# Nanobody mutations against Trad_0029

The target is the UPF0102 protein Trad_0029 from Trueperaceae.

Target sequence: MRHWAEEVAKAHLQRLGYRVVAENYRVRGAEIDLIAEAEGVLVIVEVKQRRRDRFGTPAEQLTPQKLRRLQQAALLYLAERYGRDDLPLRFDAVLVSGSRERYRLEHLQRIL

Starting nanobody, numbered sequentially along its chain: EVQLVESGGGLVQAGGSLRLSCVASGIDLELHIMAWYRQPPGNERDWVATIFYDVALPADSVKGRFTVSRDNAKNTLYLQMNSLEPEDTATYYCWDRNNQIWGQGTLVTVSS

Modelled complex:
């Protein structure tokens, strides 16, 4: 279930010292799974559940269109919550496989 | 090498309009997060507007009066400024967020 994957991703980010400031932020047909702050950087996090033994299938990759939508949603978030656009942005993916009881997590930083 | 060249600044009376241009070279402007900033005399640079694909975001201070746009065929970013006020007097810069490159600036003076 995707929501448990977001829970474990959130816990992972918090363990790294990130401050999660938004979950499931939706705007203009796009949704950001998690938004966190890490030392002056706003981290936009997409959580993906693995459907096969390896990541990298077209369905599991962030397409150019999806990345564009995530960037646009991040800009809207900056404008709405901070009234600025110069806060550094970082786009990460957290890939989760297995089950709630026995999962594997891979955190890919700076996917843009 | 990336270069951004602003033009269109000048002297205008309060209530007037002006359109600024920023011609980009060394990048495909369509693919970048582009912004306008301004620096009033003796002050820090302030965010004015950002554009990325079909999302255009003005700062609250200029919302309803300024419009950011672009012409991809001319690789040019625009700022349409309407209902100008003396407080809009500043040097206006275009900014390529992806490369963190600034243009040289164009001076806008709004007289009462």
């Amino acid at each position: 279930m995707r929501h448990w994957a977001e829970e474990v991703a959130k816990a992972h980010l918090q363990r790294l010292g990130y401050r999660v400031v938004a979950e499931n932020y939706r705007v203009r047909g796009a949704e950001i799974d998690l938004i966190a702050e890490a030392e002056g950087v706003l981290v936009i996090v997409e959580v993906k559940q693995r459907r096969r033994d390896r990541f990298g299938t077209p369905a599991e990759q962030l397409t150019p269109q999806k990345l564009r939508r995530l960037q646009q949603a991040a800009l809207l978030y900056l404008a709405e919550r901070y009234g600025r656009d110069d806060l550094p942005l970082r786009f990460d993916a957290v890939l989760v496989s297995g089950s709630r009881e026995r999962y594997r997590l891979e955190h890919l930083q700076r996917i843009l | 090498e990336v270069q951004l060249v602003e033009s269109g600044g000048g002297l205008v009376q309060a209530g007037g309009s002006l359109r600024l241009s920023c011609v980009a070279s060394g990048i495909d402007l369509e693919l970048h997060i582009m912004a306008w900033y301004r620096q009033p005399p003796g002050n820090e640079r302030d965010w004015v507007a950002t554009i990325f694909y079909d999302v255009a975001l003005p700062a609250d201070s200029v919302k309803g009066r300024f419009t950011v746009s672009r012409d991809n065929a001319k690789n040019t970013l625009y700022l349409q400024m309407n209902s100008l006020e003396p407080e809009d007097t500043a040097t206006y810069y275009c900014w390529d967020r992806n490369n963190q490159i600034w243009g040289q600036g164009t001076l806008v003076t709004v007289s009462s």

All structures and changes in binding described here come from computation, not measurement.

## Step 1: T50I/F52R/L57Q

All three positions are in the binder's CDR2. T50 touches target L75 and hydrogen-bonds to D85, while L57 rests on target L75 and L76. F52 lies against the target helix at R68, Q71, Q72 and L75, with a backbone hydrogen bond to Q72.

Introduce these mutations and what you get is a predicted decline in binding, with no reliable pose. Polar groups replace hydrophobic ones beside the target's leucines, and a hydrogen-bonding hydroxyl disappears. Either could hurt. The starting sequence remains the working design.

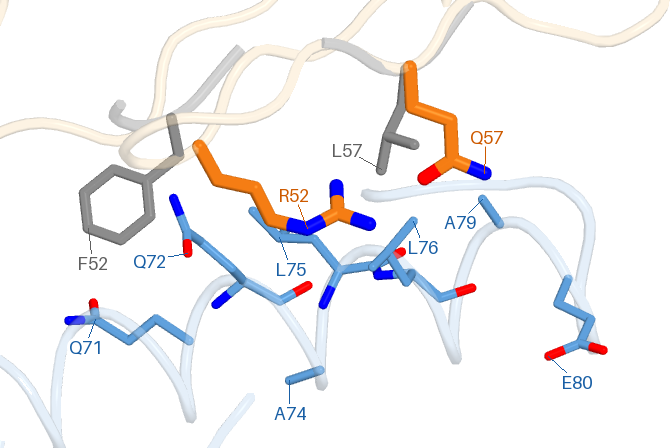
F52R and L57Q laid onto the earlier pose near target Q72, L75 and L76, with old side chains gray, new ones orange and target residues blue. These views use one predicted model apiece and draw its polar contacts as dashes; the text goes by what most predictions agree on, which may be fewer bonds.

## Step 2: I33P

What is modeled here is I33P, at a CDR1 residue touching target L75, and it appears to enhance binding greatly.

Proline keeps the L75 contact, and the gains come elsewhere. Binder Y37 now rests against target D86 and hydrogen-bonds to its backbone, while binder D54 forms a salt bridge with target R69. Proline is compact and restricts the backbone, so it may let the surrounding surface seat better. I33P enters the working design.

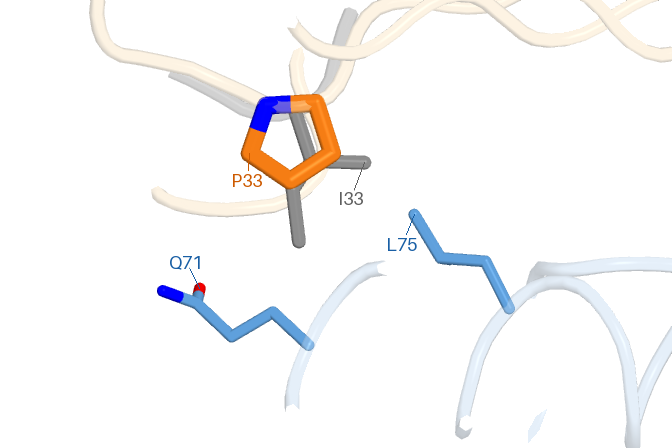
I33P beside target Q71 and L75.

## Step 3: F52H/L57M/R97Y

Binder F52 lies along the target helix, and L57 now touches target L76. R97, in CDR3, hydrogen-bonds to the backbone of target D85 and L87 and leans on L89.

The variant shows far poorer predicted binding and cannot be placed with confidence. Tyrosine cannot reproduce arginine's array of hydrogen-bond donors, and histidine is smaller and more polar than phenylalanine, but their effects are not separable.

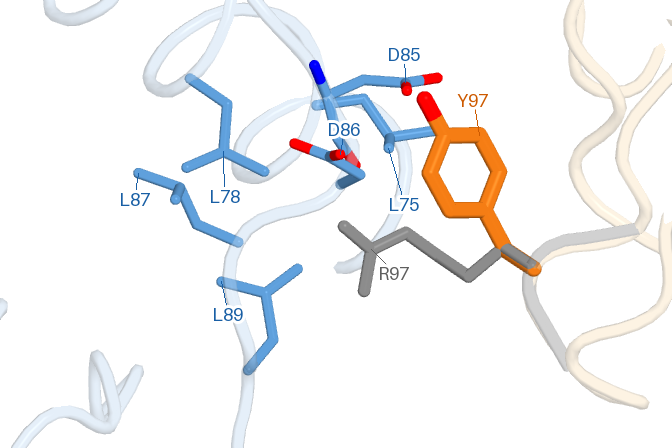
R97Y laid onto the earlier pose among target L75, D85, L87 and L89.

## Step 4: T50N/F52L/R97M

Binder T50 and R97 both hydrogen-bond to target D85, and F52 covers the helix from target R68 to L75.

After these mutations, the binder is predicted to hold the target much more loosely than the working design does. No dependable pose emerges. Methionine has much of arginine's reach without its side-chain donors, and leucine lacks a flat ring, so both loop and helix contacts may suffer.

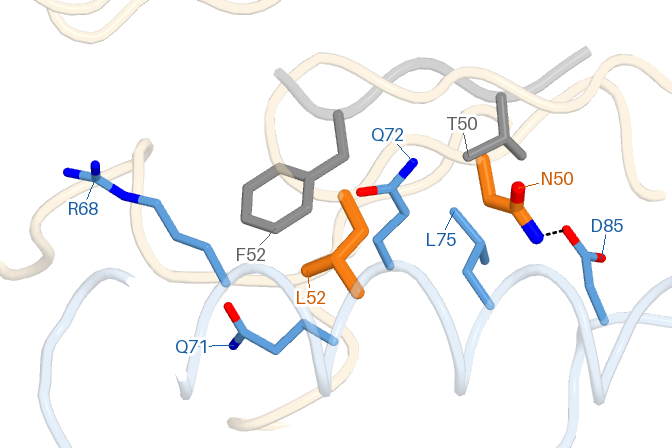
F52L and T50N near target R68, Q72, L75 and D85.

## Step 5: D54Y/L57V/W95R

Binder D54 pairs with target R69 and hydrogen-bonds to Q72, and binder L57 meets target L76. W95, in CDR3, lies against target D85 and D86.

The modeled interface is plausibly far less stable, and its geometry is uncertain. Arginine near two aspartates looks attractive, but any benefit may be outweighed by losing the tryptophan's broad surface, the salt bridge or leucine's reach.

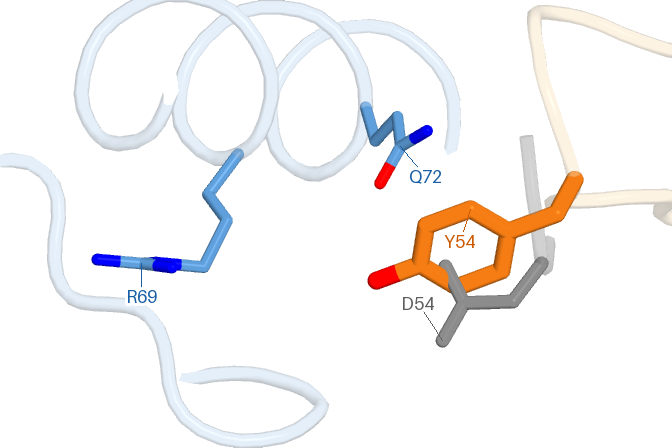
D54Y beside target R69 and Q72.

## Step 6: A56L

Binder A56, in CDR2, only grazes target R28. Introduce A56L and you get essentially no shift in predicted binding.

Leucine also just brushes R28, and binder W95 loses its contact with target D85. The extra bulk seems to find little to engage, and the mutation is not kept here.

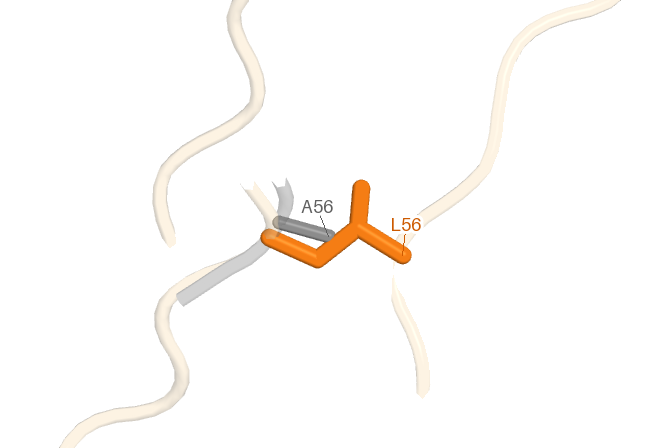
A56L, with no target residue close enough to draw.

## Step 7: F52I

This time the model changes only binder F52, which contacts target R68, Q71, Q72 and L75, and F52I appears to impair binding severely.

There is no trustworthy pose to inspect, but hydrophobicity alone is evidently insufficient. A flat ring can probably spread across these long side chains in a way that branched isoleucine cannot.

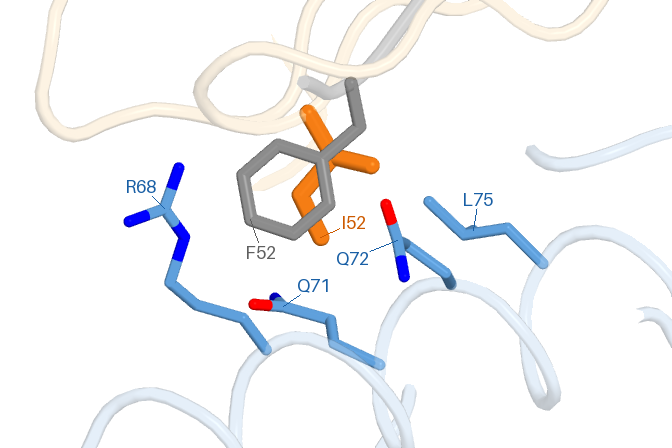
F52I against target R68, Q71, Q72 and L75.

## Step 8: F52Y/D54G/R97F

Binder F52 and D54 both engage target Q72, D54 also pairs with target R69, and R97 holds the target backbone at D85 and L87.

This variant shows much poorer computed binding, without a settled pose. Tyrosine preserves the ring, but the other mutations remove charged, hydrogen-bonding side chains. We therefore cannot tell whether tyrosine alone would be tolerated.

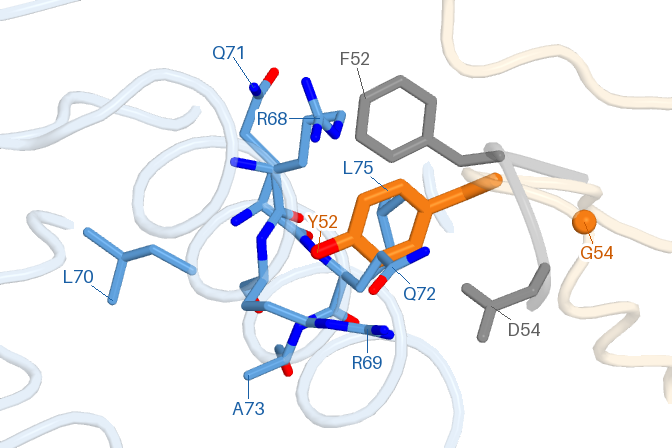
F52Y and D54G laid onto the earlier pose near target R68, R69, Q72 and L75.

## Step 9: F52E

The neighbors of binder F52 include positively charged target R68 as well as nonpolar L75. After F52E, the binder is expected to hold on far more loosely than the working design.

No convincing pose shows glutamate pairing with R68. As with isoleucine, the missing ring is the likely problem, perhaps compounded by placing a charge against L75.

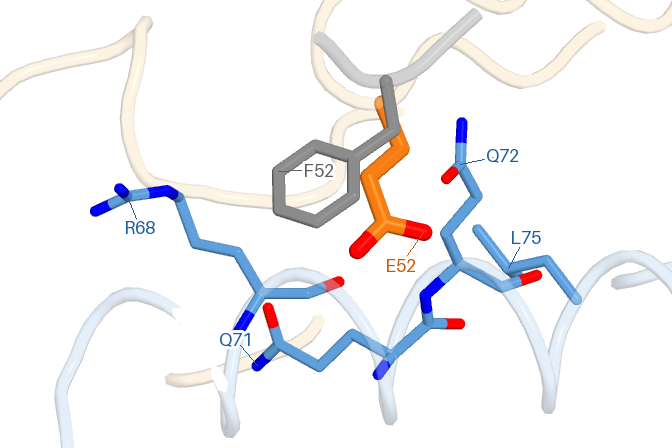
F52E among target R68, Q71, Q72 and L75.

## Step 10: A35V

Binder A35, at the end of CDR1, makes only glancing contact with target D85. With A35V, the predicted interface is plausibly much less stable.

The complex is no longer well defined, and so faint a contact does not explain the loss. Valine may crowd the site where binder Y37 and T50 receive D85, or disturb the nanobody's own packing.

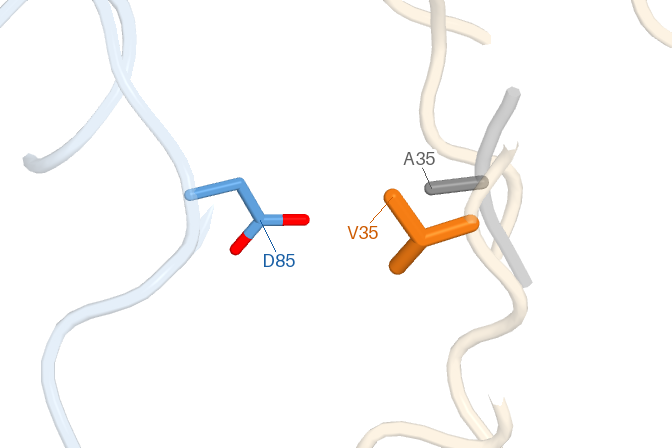
A35V beside target D85.

## Step 11: D54W

Binder D54 makes a salt bridge to target R69 and a hydrogen bond to Q72. Introduce D54W and the result is a steep drop in predicted binding, with no credible pose.

Tryptophan can stack against arginine, but it cannot replace a carboxylate's charge or accept its hydrogen bonds. This single mutation suggests that the site prefers a small acidic residue to a large aromatic one.

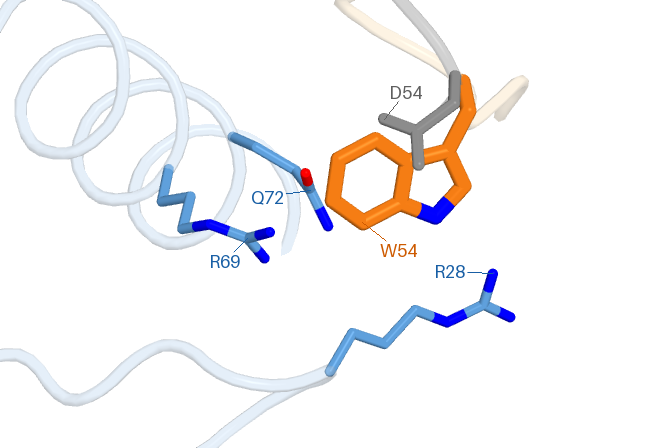
D54W near target R28, R69 and Q72.

## Step 12: V55R

Next modeled is V55R, at a CDR2 residue resting against target Q72, and it appears to weaken binding sharply.

The placement is uncertain, so the cause is too. Arginine brings a long, positive side chain close to target R28 and L76, risking repulsion from the first and a poor match to the second.

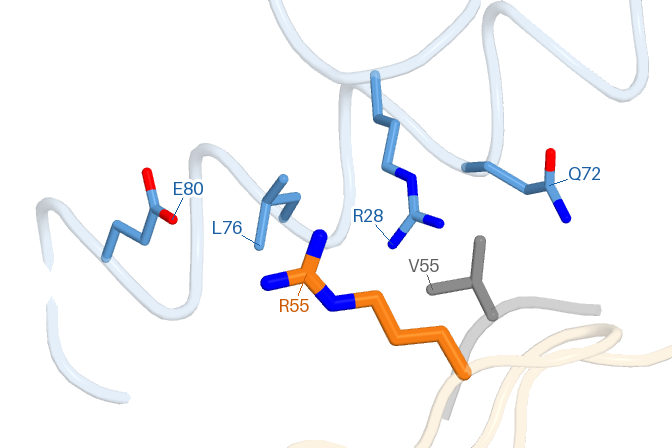
V55R near target R28, Q72, L76 and E80.

## Step 13: P33I/F52V/V55N

Binder P33 touches target L75, F52 spans the helix, and V55 meets target Q72.

The variant shows far poorer predicted binding and no reliable docking arrangement. It undoes the favorable proline, removes the ring and makes position 55 polar. Earlier steps make the first two likely contributors, leaving asparagine's effect unknown.

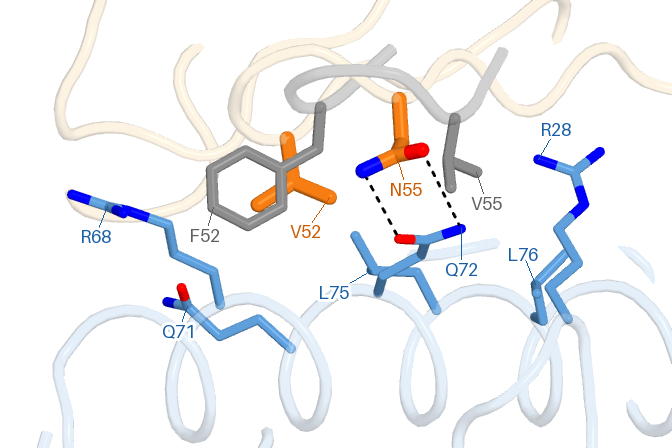
F52V and V55N near target R28, R68, Q72 and L75.

## Step 14: V55L/A56L/P58Y

In CDR2, V55 touches target Q72, A56 skims target R28, and P58 has no persistent target contact.

After these mutations, the binder is predicted to hold the target more tightly than the working design does. L55 keeps Q72 and also reaches target R28 and L75, and binder R97 gains contact with L75. Neither L56 nor Y58 touches the target consistently.

Leucine's extra reach at 55 is an appealing explanation, especially as A56L alone made little difference. Still, V55L is not isolated, and replacing P58 could reshape the loop. All three mutations join the working design.

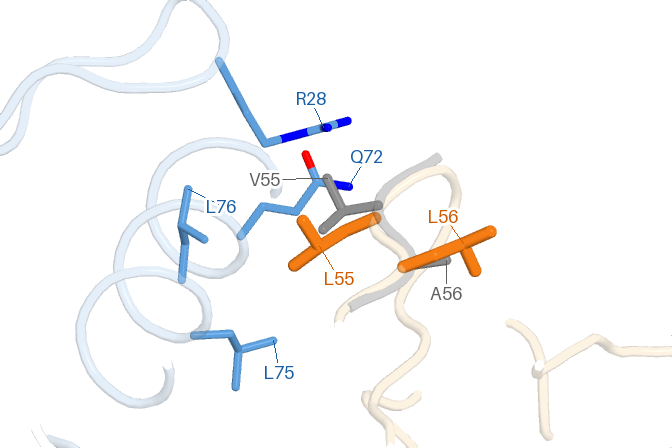
V55L and A56L, with target R28, Q72, L75 and L76.

## Step 15: F52L/Y53M/L55I

Binder F52 lies along the helix, its CDR2 neighbor Y53 leans on target R68, and L55 touches target R28, Q72 and L75.

The computed interface is plausibly far less stable, with no clear pose. Both aromatic rings beside R68 are gone, and isoleucine branches closer to the backbone than leucine. The result fits the earlier sensitivity at 52 without proving it responsible.

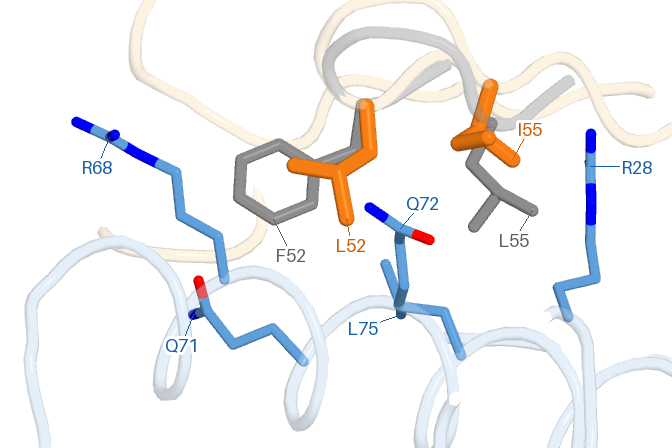
F52L and L55I near target R28, R68, Q72 and L75.

## Step 16: L31I

Binder L31, in CDR1, has no lasting contact with the target. Introduce L31I and predicted binding stays about the same.

Isoleucine likewise makes no consistent contact, as might be expected of a conservative swap away from the interface. The working design keeps L31.

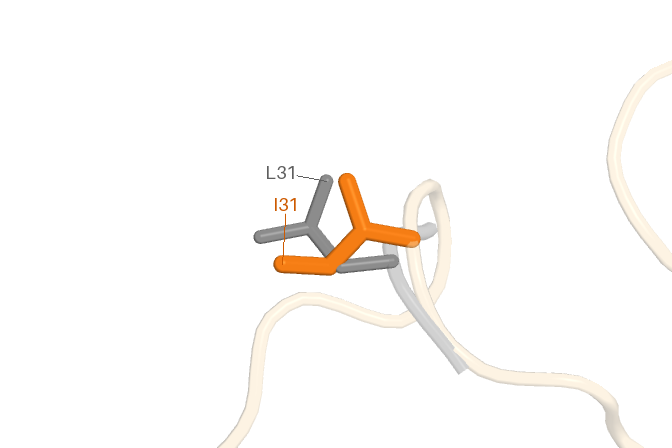
L31I, with no target residue near enough to show.

## Step 17: Y53F/D54L/L57Y

Binder Y53 rests on target R68, and L57 on target L75 and L76. D54 still hydrogen-bonds to target Q72, but its salt bridge in the working design is now with R28.

Modeled together, these mutations appear to impair binding heavily, leaving the pose unresolved. Losing the carboxylate is a reasonable suspect given D54W, though tyrosine's bulk at 57 or the missing hydroxyl at 53 could contribute.

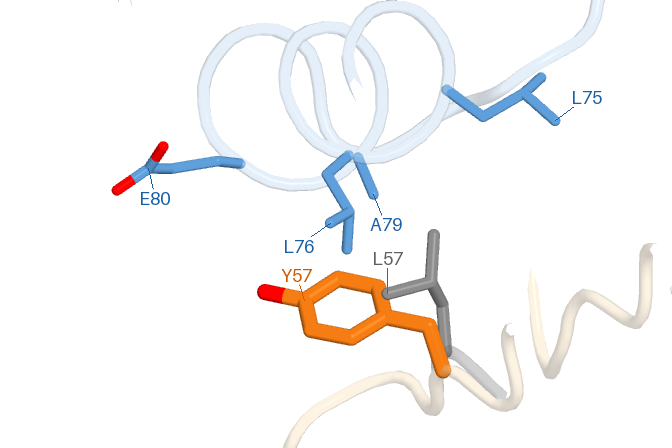
L57Y beside target L75, L76, A79 and E80.

## What the target wants

The best design carries I33P/V55L/A56L/P58Y. It is predicted to bind far better than the start, with moderate confidence in the interface.

Final sequence: EVQLVESGGGLVQAGGSLRLSCVASGIDLELHPMAWYRQPPGNERDWVATIFYDLLLYADSVKGRFTVSRDNAKNTLYLQMNSLEPEDTATYYCWDRNNQIWGQGTLVTVSS

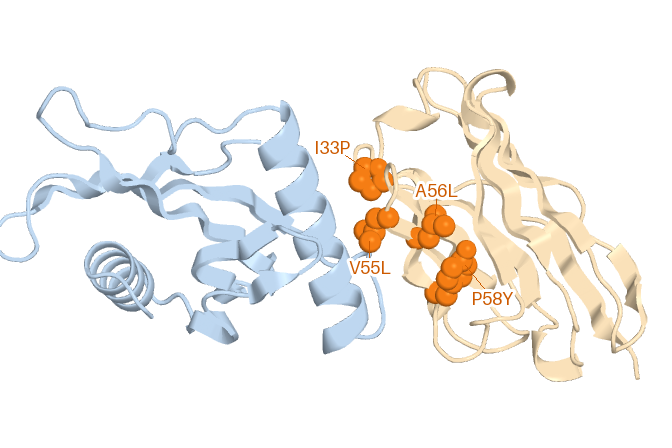
The final complex, with the target pale blue, the binder pale orange and side chains that differ from the start as orange spheres.

On the target helix, the predictions favor close nonpolar coverage of L75 by binder P33, F52, L55 and L57. Proline at 33 brings the clearest gain, and phenylalanine is preferred at 52. At the edge, binder Y53 rests on target R68, and acidic D54 engages target Q72 and a nearby arginine.

At the target loop around D85, the models favor hydrogen-bond donors backed by aromatic surfaces. Binder Y37, T50 and R97 supply the hydrogen bonds, while framework W47 and CDR3 W95 provide the broad faces. Support here is less direct, since T50, W95 and R97 change only in combinations, and Y37 and W47 never change.

The predictions argue against losing the ring at binder position 52, putting a bulky aromatic in place of D54, placing arginine at 55, or enlarging A35 even to valine. Positions 31 and 56 tolerate the hydrophobic swaps tried, but those alone offer no predicted gain.